Q: What is the target, and where does the binder sit?

A: The target is an archaeal/bacterial-type peptidase C-terminal domain protein from Pseudomonadota. The binder, a nanobody, lies against several strands and the neighbouring loops and helical turns. All structures and binding outcomes here are computed predictions, not measurements.

Q: Numbering runs sequentially along each chain, with no antibody scheme, and these are the sequences.

Target: MIKSLTVSMAMLALVAPALAQDGIRIVAVQFARGASSAAMKGSIKGDEAVDYTVRVRAGQTLTVRLTTGNRSGYFNVTAPGADVAIFNGSISGKRFSVTIPSTGTYVVRVYLMRNAARRNDTANYTLNVAIL

Starting nanobody: EVQLVESGGGLVQPGGSLRLSCAASDYIFSKSNMGWYRQAPGKGREFVAAILSSGTAFYADSVKGRFTISRDNSKNTVYLQMNSLRAEDTAVYYCAANRNSKHGYVYWGQGTQVTVSS

Backbone model:
Amino acid sequence: MIKSLTVSMAMLALVAPALAQDGIRIVAVQFARGASSAAMKGSIKGDEAVDYTVRVRAGQTLTVRLTTGNRSGYFNVTAPGADVAIFNGSISGKRFSVTIPSTGTYVVRVYLMRNAARRNDTANYTLNVAIL
Amino acid sequence: EVQLVESGGGLVQPGGSLRLSCAASDYIFSKSNMGWYRQAPGKGREFVAAILSSGTAFYADSVKGRFTISRDNSKNTVYLQMNSLRAEDTAVYYCAANRNSKHGYVYWGQGTQVTVSS
């Protein structure tokens, strides 16, 4: 008799592709038990982007590296409470390593530079995130 | 139209110090995270340090403990104090402002040369 909750949860899971229509999908970075790093494979095309969220405590070092065959694939890092990136990969390349001064959720956005995005390029990538 | 002006670069011996300054317009300064980037020969621009409007500072691991970023909001100026300089710090140093309007929307200064050489 009570089916509505199950259908609602299934409908929410199916709505996840609607987030991809904005070109921005959200993925929480998870580390295996005892691990301090994670490698995440992904693919973006055109103006798509993926936001990787990672919880970091003050005093920890956040390291991010992007490996991709598409030279126009980059990432930005945004600090908690900030409206703009503290690191812009389209300028500084594909590695970021910073000891974090403020505990919170940091956002690593993987994207294609504007010209490559306009050409509807595809980037297949591996994003490596480490907290040391 | 560039509205960031760097100064303070020069030639210094290993172990020495330099202080870089970057003057910005009210428009750029009030709405931006301020930062320093550097470019060595044959390399792309590399992140050095950033400072939020709150005063919170972020440093690349290669410079942490040696470099200090600061801002003086009354003068719309950002500083980079560089201590214990090494040969690998040789680069053109750029002041940058990242505005909230778009990712990758960055104002740049023209750069100031820092050369660490004995």

What does Ala57Leu + Asn100Leu + Val106Ile do to the starting nanobody?

A: This variant is expected to hurt binding. Originally, Ala57 in CDR2 grazes the target's Pro101, while Asn100 and Val106 in CDR3 rest against its Val84 and Ile91. With all three replaced, the model cannot place the nanobody reliably, so no one replacement can be blamed. The start remains the running best.

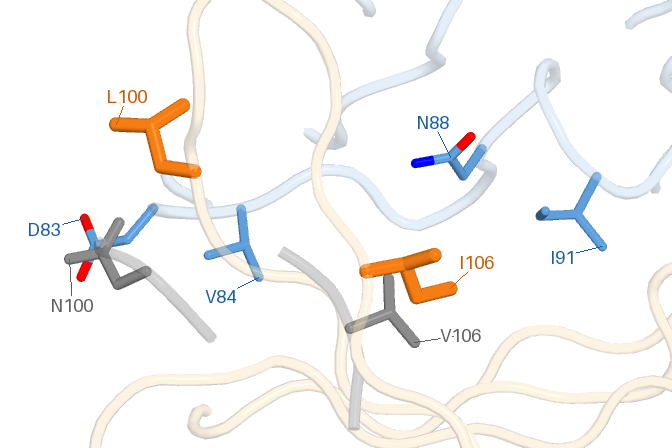
Val106Ile and Asn100Leu are shown near the target's Asp83, Val84, Asn88 and Ile91, with old side chains gray, new ones orange and target residues blue. Throughout, dashed lines are the polar contacts of just the one model drawn; the description keeps to bonds found in a majority of the models.

Q: What about Asn33Leu + Phe58Leu?

A: Computed binding goes down, and the pose becomes uncertain. Asn33 in CDR1 hydrogen-bonds to the backbone of the target's Val84, and Phe58 in CDR2 lies against its Ile86, Val98, Pro101 and Tyr106. A leucine side chain can neither make that hydrogen bond nor cover as much surface as a ring, so either loss could matter.

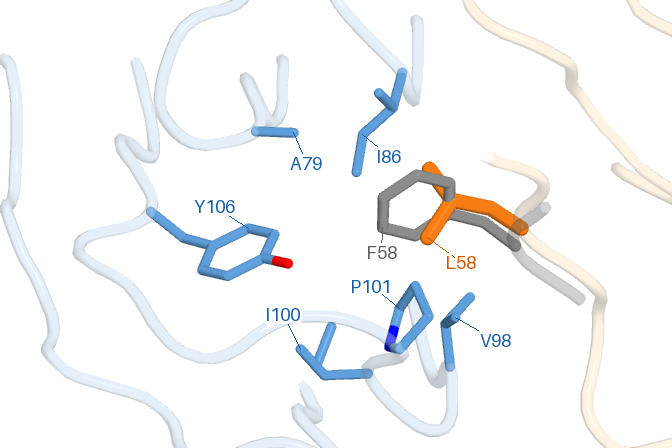
Phe58Leu is shown with the target's Ile86, Val98, Pro101 and Tyr106.

Q: And Asn33Ile + Thr56Tyr + Phe58Leu?

A: The variant is inferior to the start by the score, again without a dependable pose. It gives up the same amide and ring, and puts a bulky tyrosine where CDR2's Thr56 meets the target's Pro101. The shared losses suggest that Asn33, Phe58 or both help seat the nanobody.

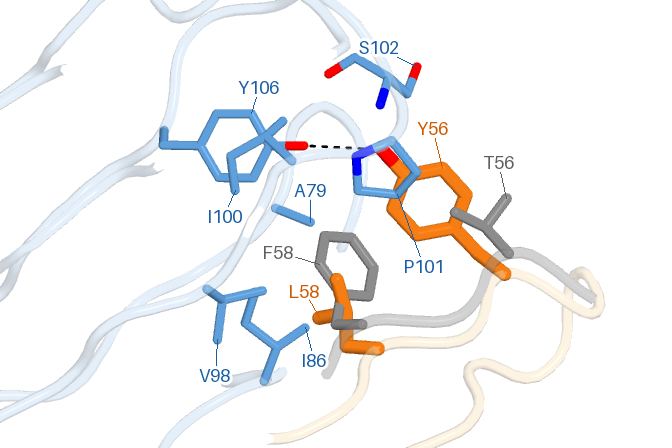
Phe58Leu and Thr56Tyr are shown near the target's Ile86, Val98, Pro101 and Tyr106.

Q: How does Ser53Arg + His103Arg fare?

A: The pair is predicted to boost binding and becomes the running best. In CDR2, Ser53 has no lasting contact, whereas Arg53 forms a salt bridge with the target's Asp83. In CDR3, His103 hydrogen-bonds to the target's Arg109. Arg103 instead pairs with its Asp47, lies against Tyr111 and hydrogen-bonds to the backbone of Leu112, while its own backbone bonds to the target's Asn76 and Tyr111. Both arginines find an acidic partner, a plausible reason for the gain, though their shares cannot be separated here.

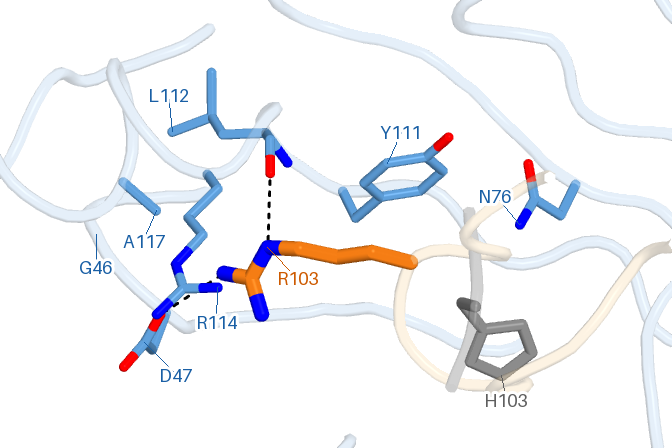
His103Arg is shown with the target's Asp47, Asn76, Tyr111 and Leu112.

Q: What happens with Asn98Ile?

A: It is predicted to be tolerated, with essentially no change. Asn98 in CDR3 only brushes the target's Val84, Ala85, Ile86 and Asn88, and isoleucine settles against Ala85. That modest nonpolar contact seems to add little, and the replacement is not kept.

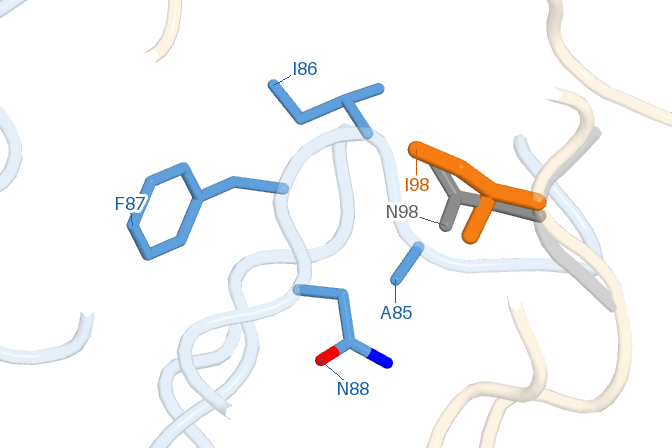
Asn98Ile is shown beside the target's Ala85, Ile86, Phe87 and Asn88.

Q: What about Asn100Lys?

A: Computed binding goes up, and Lys100 joins the running best. Asn100 by now makes only glancing contact with the target's Val84, while the longer lysine lies against Asp83. A positive charge beside that acid probably explains the gain, which comes despite a lost hydrogen bond from the binder's Gly104 backbone to the target's Asn88.

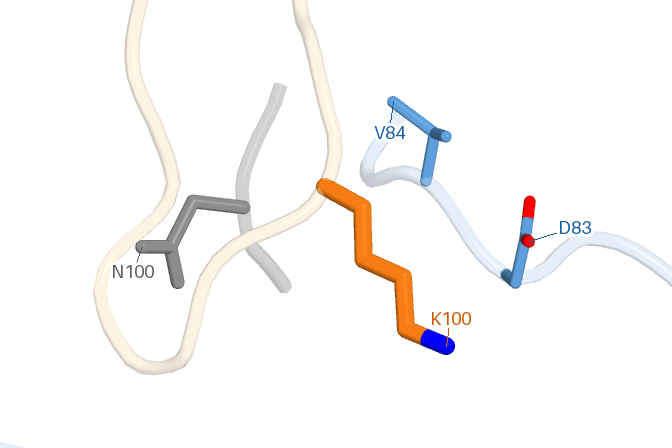
Asn100Lys is shown with the target's Asp83 and Val84.

Q: What comes of Asn98Thr + Ser101Asp + Arg103Asp, all in CDR3?

A: This variant is predicted to be severely damaging and is dropped. Thr98 rests on the target's Val84, and Asp101 loses serine's faint contact with its Arg109. Asp103 forms a salt bridge with the target's Arg114, but arginine's links to Asp47, Asn76, Tyr111 and Leu112 disappear. The binder's Lys102 also lets go of the target's Ile24 and Arg109. Acidic residues near Asp47 may unsettle the loop, although the three replacements share the outcome.

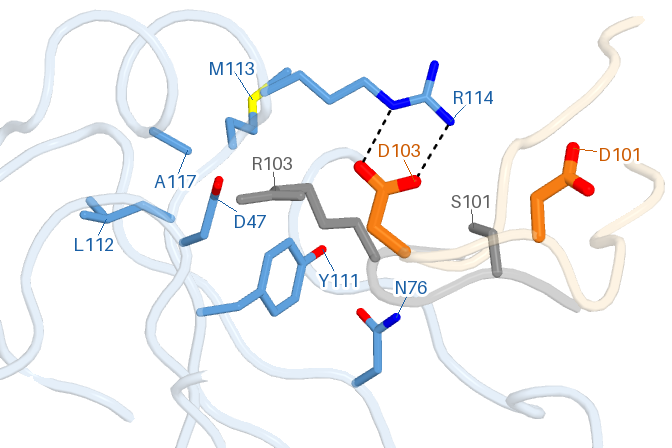
Arg103Asp and Ser101Asp are shown near the target's Asp47, Asn76, Tyr111 and Arg114.

Q: And Ala57Leu + Lys102Met?

A: Computed binding goes down sharply, and no reliable pose emerges. Lys102 normally lies against the target's Ile24, hydrogen-bonds to the backbone of Asp47 and uses its own backbone to bond to Arg109. Methionine has a similar reach but no charged tip. Leucine may also crowd the spot where Ala57 grazes the target's Pro101, since both variants containing it lose their pose. Neither replacement is isolated, and neither is kept.

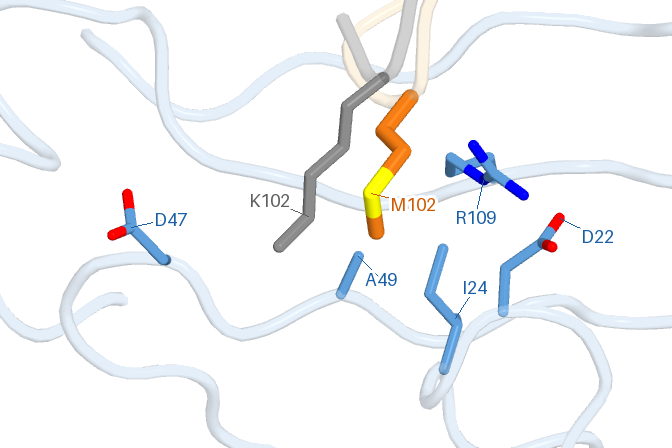
Lys102Met is shown with the target's Ile24, Asp47 and Arg109.

Q: What does Leu52Arg do?

A: It is predicted to diminish binding, so leucine stays. Leu52 in CDR2 lightly touches the target's Ala79 and Ile86. Arginine lies against Ala79 and hydrogen-bonds to the backbone of Pro80, while the binder's Arg103 loses contact with the target's Arg114. Despite the new bond, this largely nonpolar spot may be a poor home for a long, charged side chain.

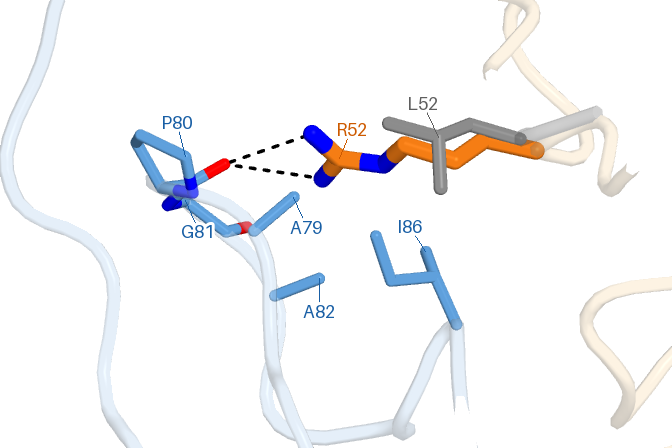
Leu52Arg is shown with the target's Ala79, Pro80 and Ile86.

Q: How about Arg103Leu?

A: The replacement is expected to hurt, and arginine is retained. Leucine preserves the contact with the target's Tyr111 and the main-chain bond to Asn76, but loses the salt bridge to Asp47, the bond to Leu112 and the contact with Arg114. The binder's Lys102 also loses its bond to the Asp47 backbone. As a lone replacement, this suggests that position 103 needs arginine's charge and hydrogen bonding as well as packing.

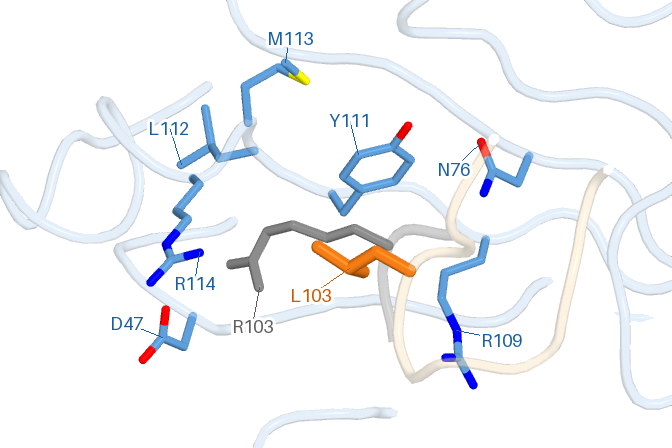
Arg103Leu is shown with the target's Asp47, Asn76, Tyr111, Leu112 and Arg114.

Q: What does Asn98Ile do with Lys100 in place?

A: Here it is predicted to be advantageous and enters the running best. Where asparagine makes only faint contacts, isoleucine now fits against the target's Val84, Ala85 and Ile86, and the binder's Gly104 regains its backbone bond to the target's Asn88. The same replacement was neutral earlier, so Lys100 may shift the loop enough for isoleucine to use more of this nonpolar stretch.

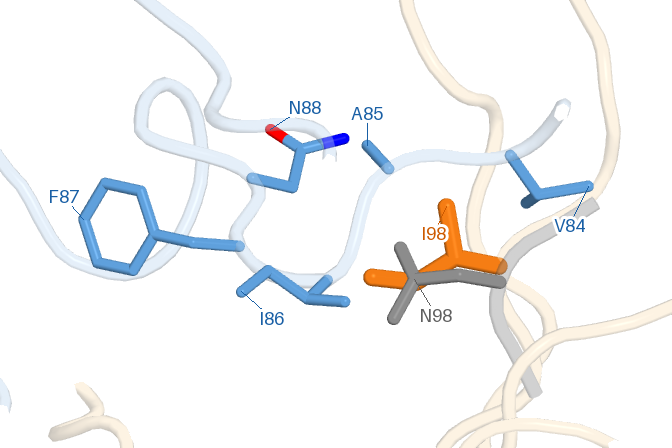
Asn98Ile is shown with the target's Val84, Ala85 and Ile86.

Q: What about Asn33Met + Arg53Thr + Lys102Arg?

A: The variant is far inferior by the score and is set aside. Met33 touches the target's Val84 and Ile86 but loses asparagine's hydrogen bonds to the Val84 and Ala85 backbone. Position 53 has no stable contact before or after. Arg102, though still positive, keeps none of lysine's contacts with the target's Ile24, Asp47 and Arg109. The framework's Tyr37 and Phe47 also lose hydrogen bonds to the target's Asn88 and Ser92. Positions 33 and 102 are the likelier causes, but their effects are entangled.

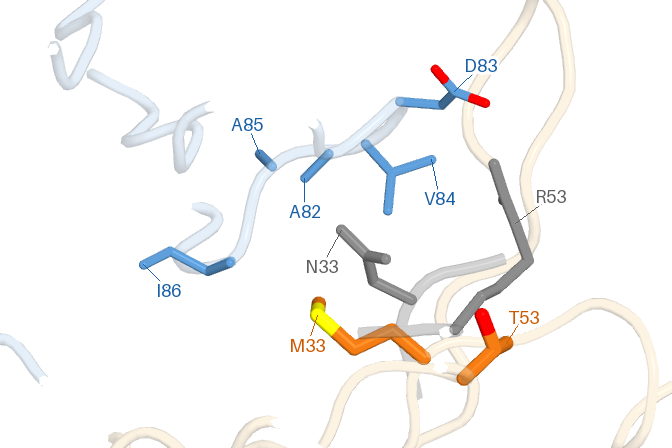
Asn33Met and Arg53Thr are shown near the target's Asp83, Val84, Ala85 and Ile86.

Q: And Val106Thr?

A: Computed binding goes down, so the running best keeps valine. Val106 now rests against the target's Asn88. The similarly shaped threonine hydrogen-bonds to that residue, but the binder's Arg103 loses its own backbone bond to it. The new bond may merely displace an existing one.

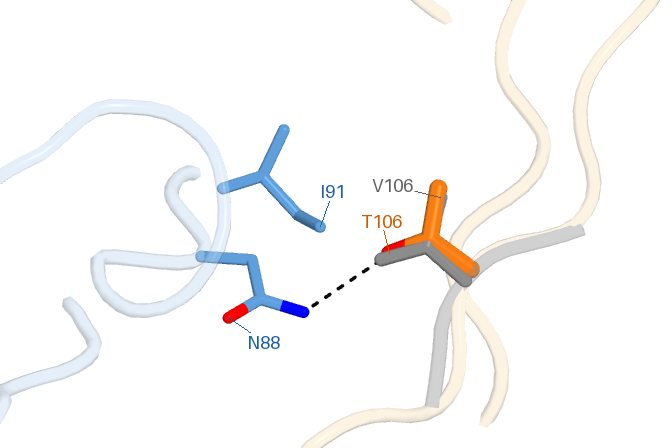
Val106Thr is shown with the target's Asn88 and Ile91.

Q: What happens with Leu52Ile?

A: It is expected to help and is carried forward. Leucine skims the target's Ala79, Ala82 and Ile86, while isoleucine skims only Ile86. The contacts do not explain the gain.

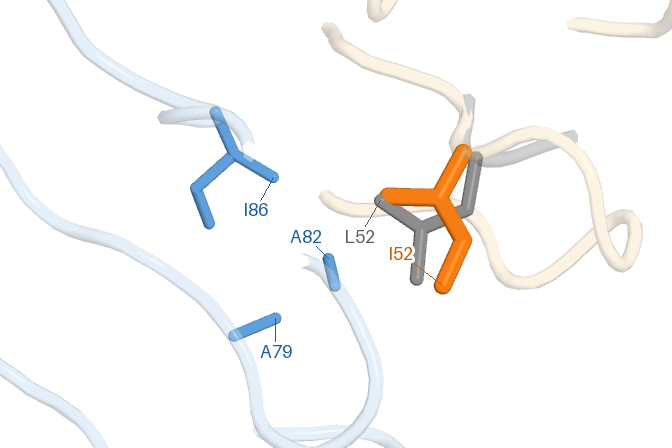
Leu52Ile is shown with the target's Ala79, Ala82 and Ile86.

Q: How does Arg53Val + Ala57Gly + Val106Thr fare?

A: Together they are predicted to boost binding, giving a new running best. Arg53 by now only grazes the target's Asp83, and valine has no lasting contact. Gly57, like alanine, just reaches the target's Pro101. Thr106 again bonds to the target's Asn88 while Arg103 loses its bond there, and Arg103 now sits close to the like-charged Arg114 of the target. Since Val106Thr alone was unfavorable before Ile52 arrived, the gain may come from CDR2 or from the combination. The contacts do not settle it.

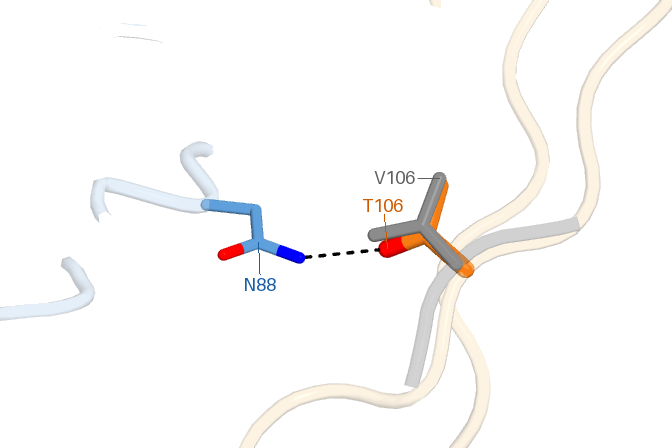
Val106Thr is shown with the target's Asn88.

Q: Which design is best overall?

A: That last variant, which is far superior to the start by the score and has a confidently predicted interface. Relative to the start, it carries Leu52Ile + Ser53Val + Ala57Gly + Asn98Ile + Asn100Lys + His103Arg + Val106Thr.

Final nanobody: EVQLVESGGGLVQPGGSLRLSCAASDYIFSKSNMGWYRQAPGKGREFVAAIIVSGTGFYADSVKGRFTISRDNSKNTVYLQMNSLRAEDTAVYYCAAIRKSKRGYTYWGQGTQVTVSS

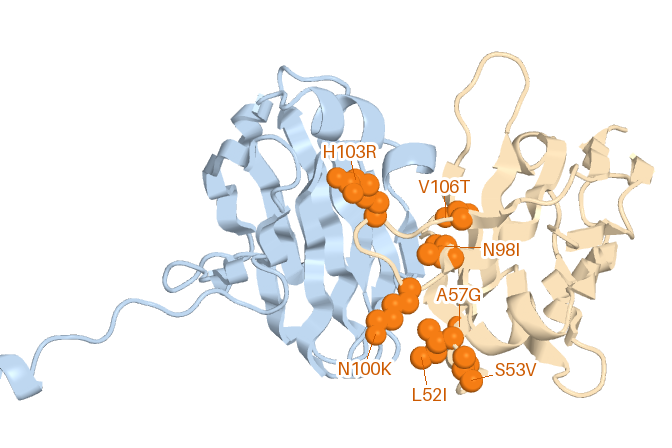
The whole final complex is shown with the target pale blue, the binder pale orange and the side chains that differ from the start as orange spheres.

Q: What does this target want from a binder?

A: The predictions favor positive side chains in CDR3 facing the target's acids: Lys100 at Asp83, and Lys102 and Arg103 at Asp47. They also favor nonpolar Ile98, alongside Lys100, against the target's Ala85, Ile86 and Phe87, and isoleucine over leucine or arginine at binder position 52.

The best designs keep Asn33 bonded to the target's Val84 and Ala85 backbone, and the Phe58 ring on the patch around its Ile86, Val98, Pro101 and Tyr106. Those two and Lys102 are only replaced in combinations, so their individual importance is inferred. The framework contributes too, with Tyr37, Arg45, Phe47 and Trp108 around the target's Phe87, Asn88, Ile91 and Ser92, and Asp61 and Lys64 at its Ser97 and Thr99.

The predictions argue against removing the positive charge at binder position 103 or adding one at 52. More tentatively, they disfavor leucine at 57 or 58, nonpolar residues at 33, acids at the CDR3 tip and even arginine in place of Lys102. An extra hydrogen bond does not by itself ensure better predicted binding, and the value of a replacement at 98 or 106 appears to depend on the rest of the design.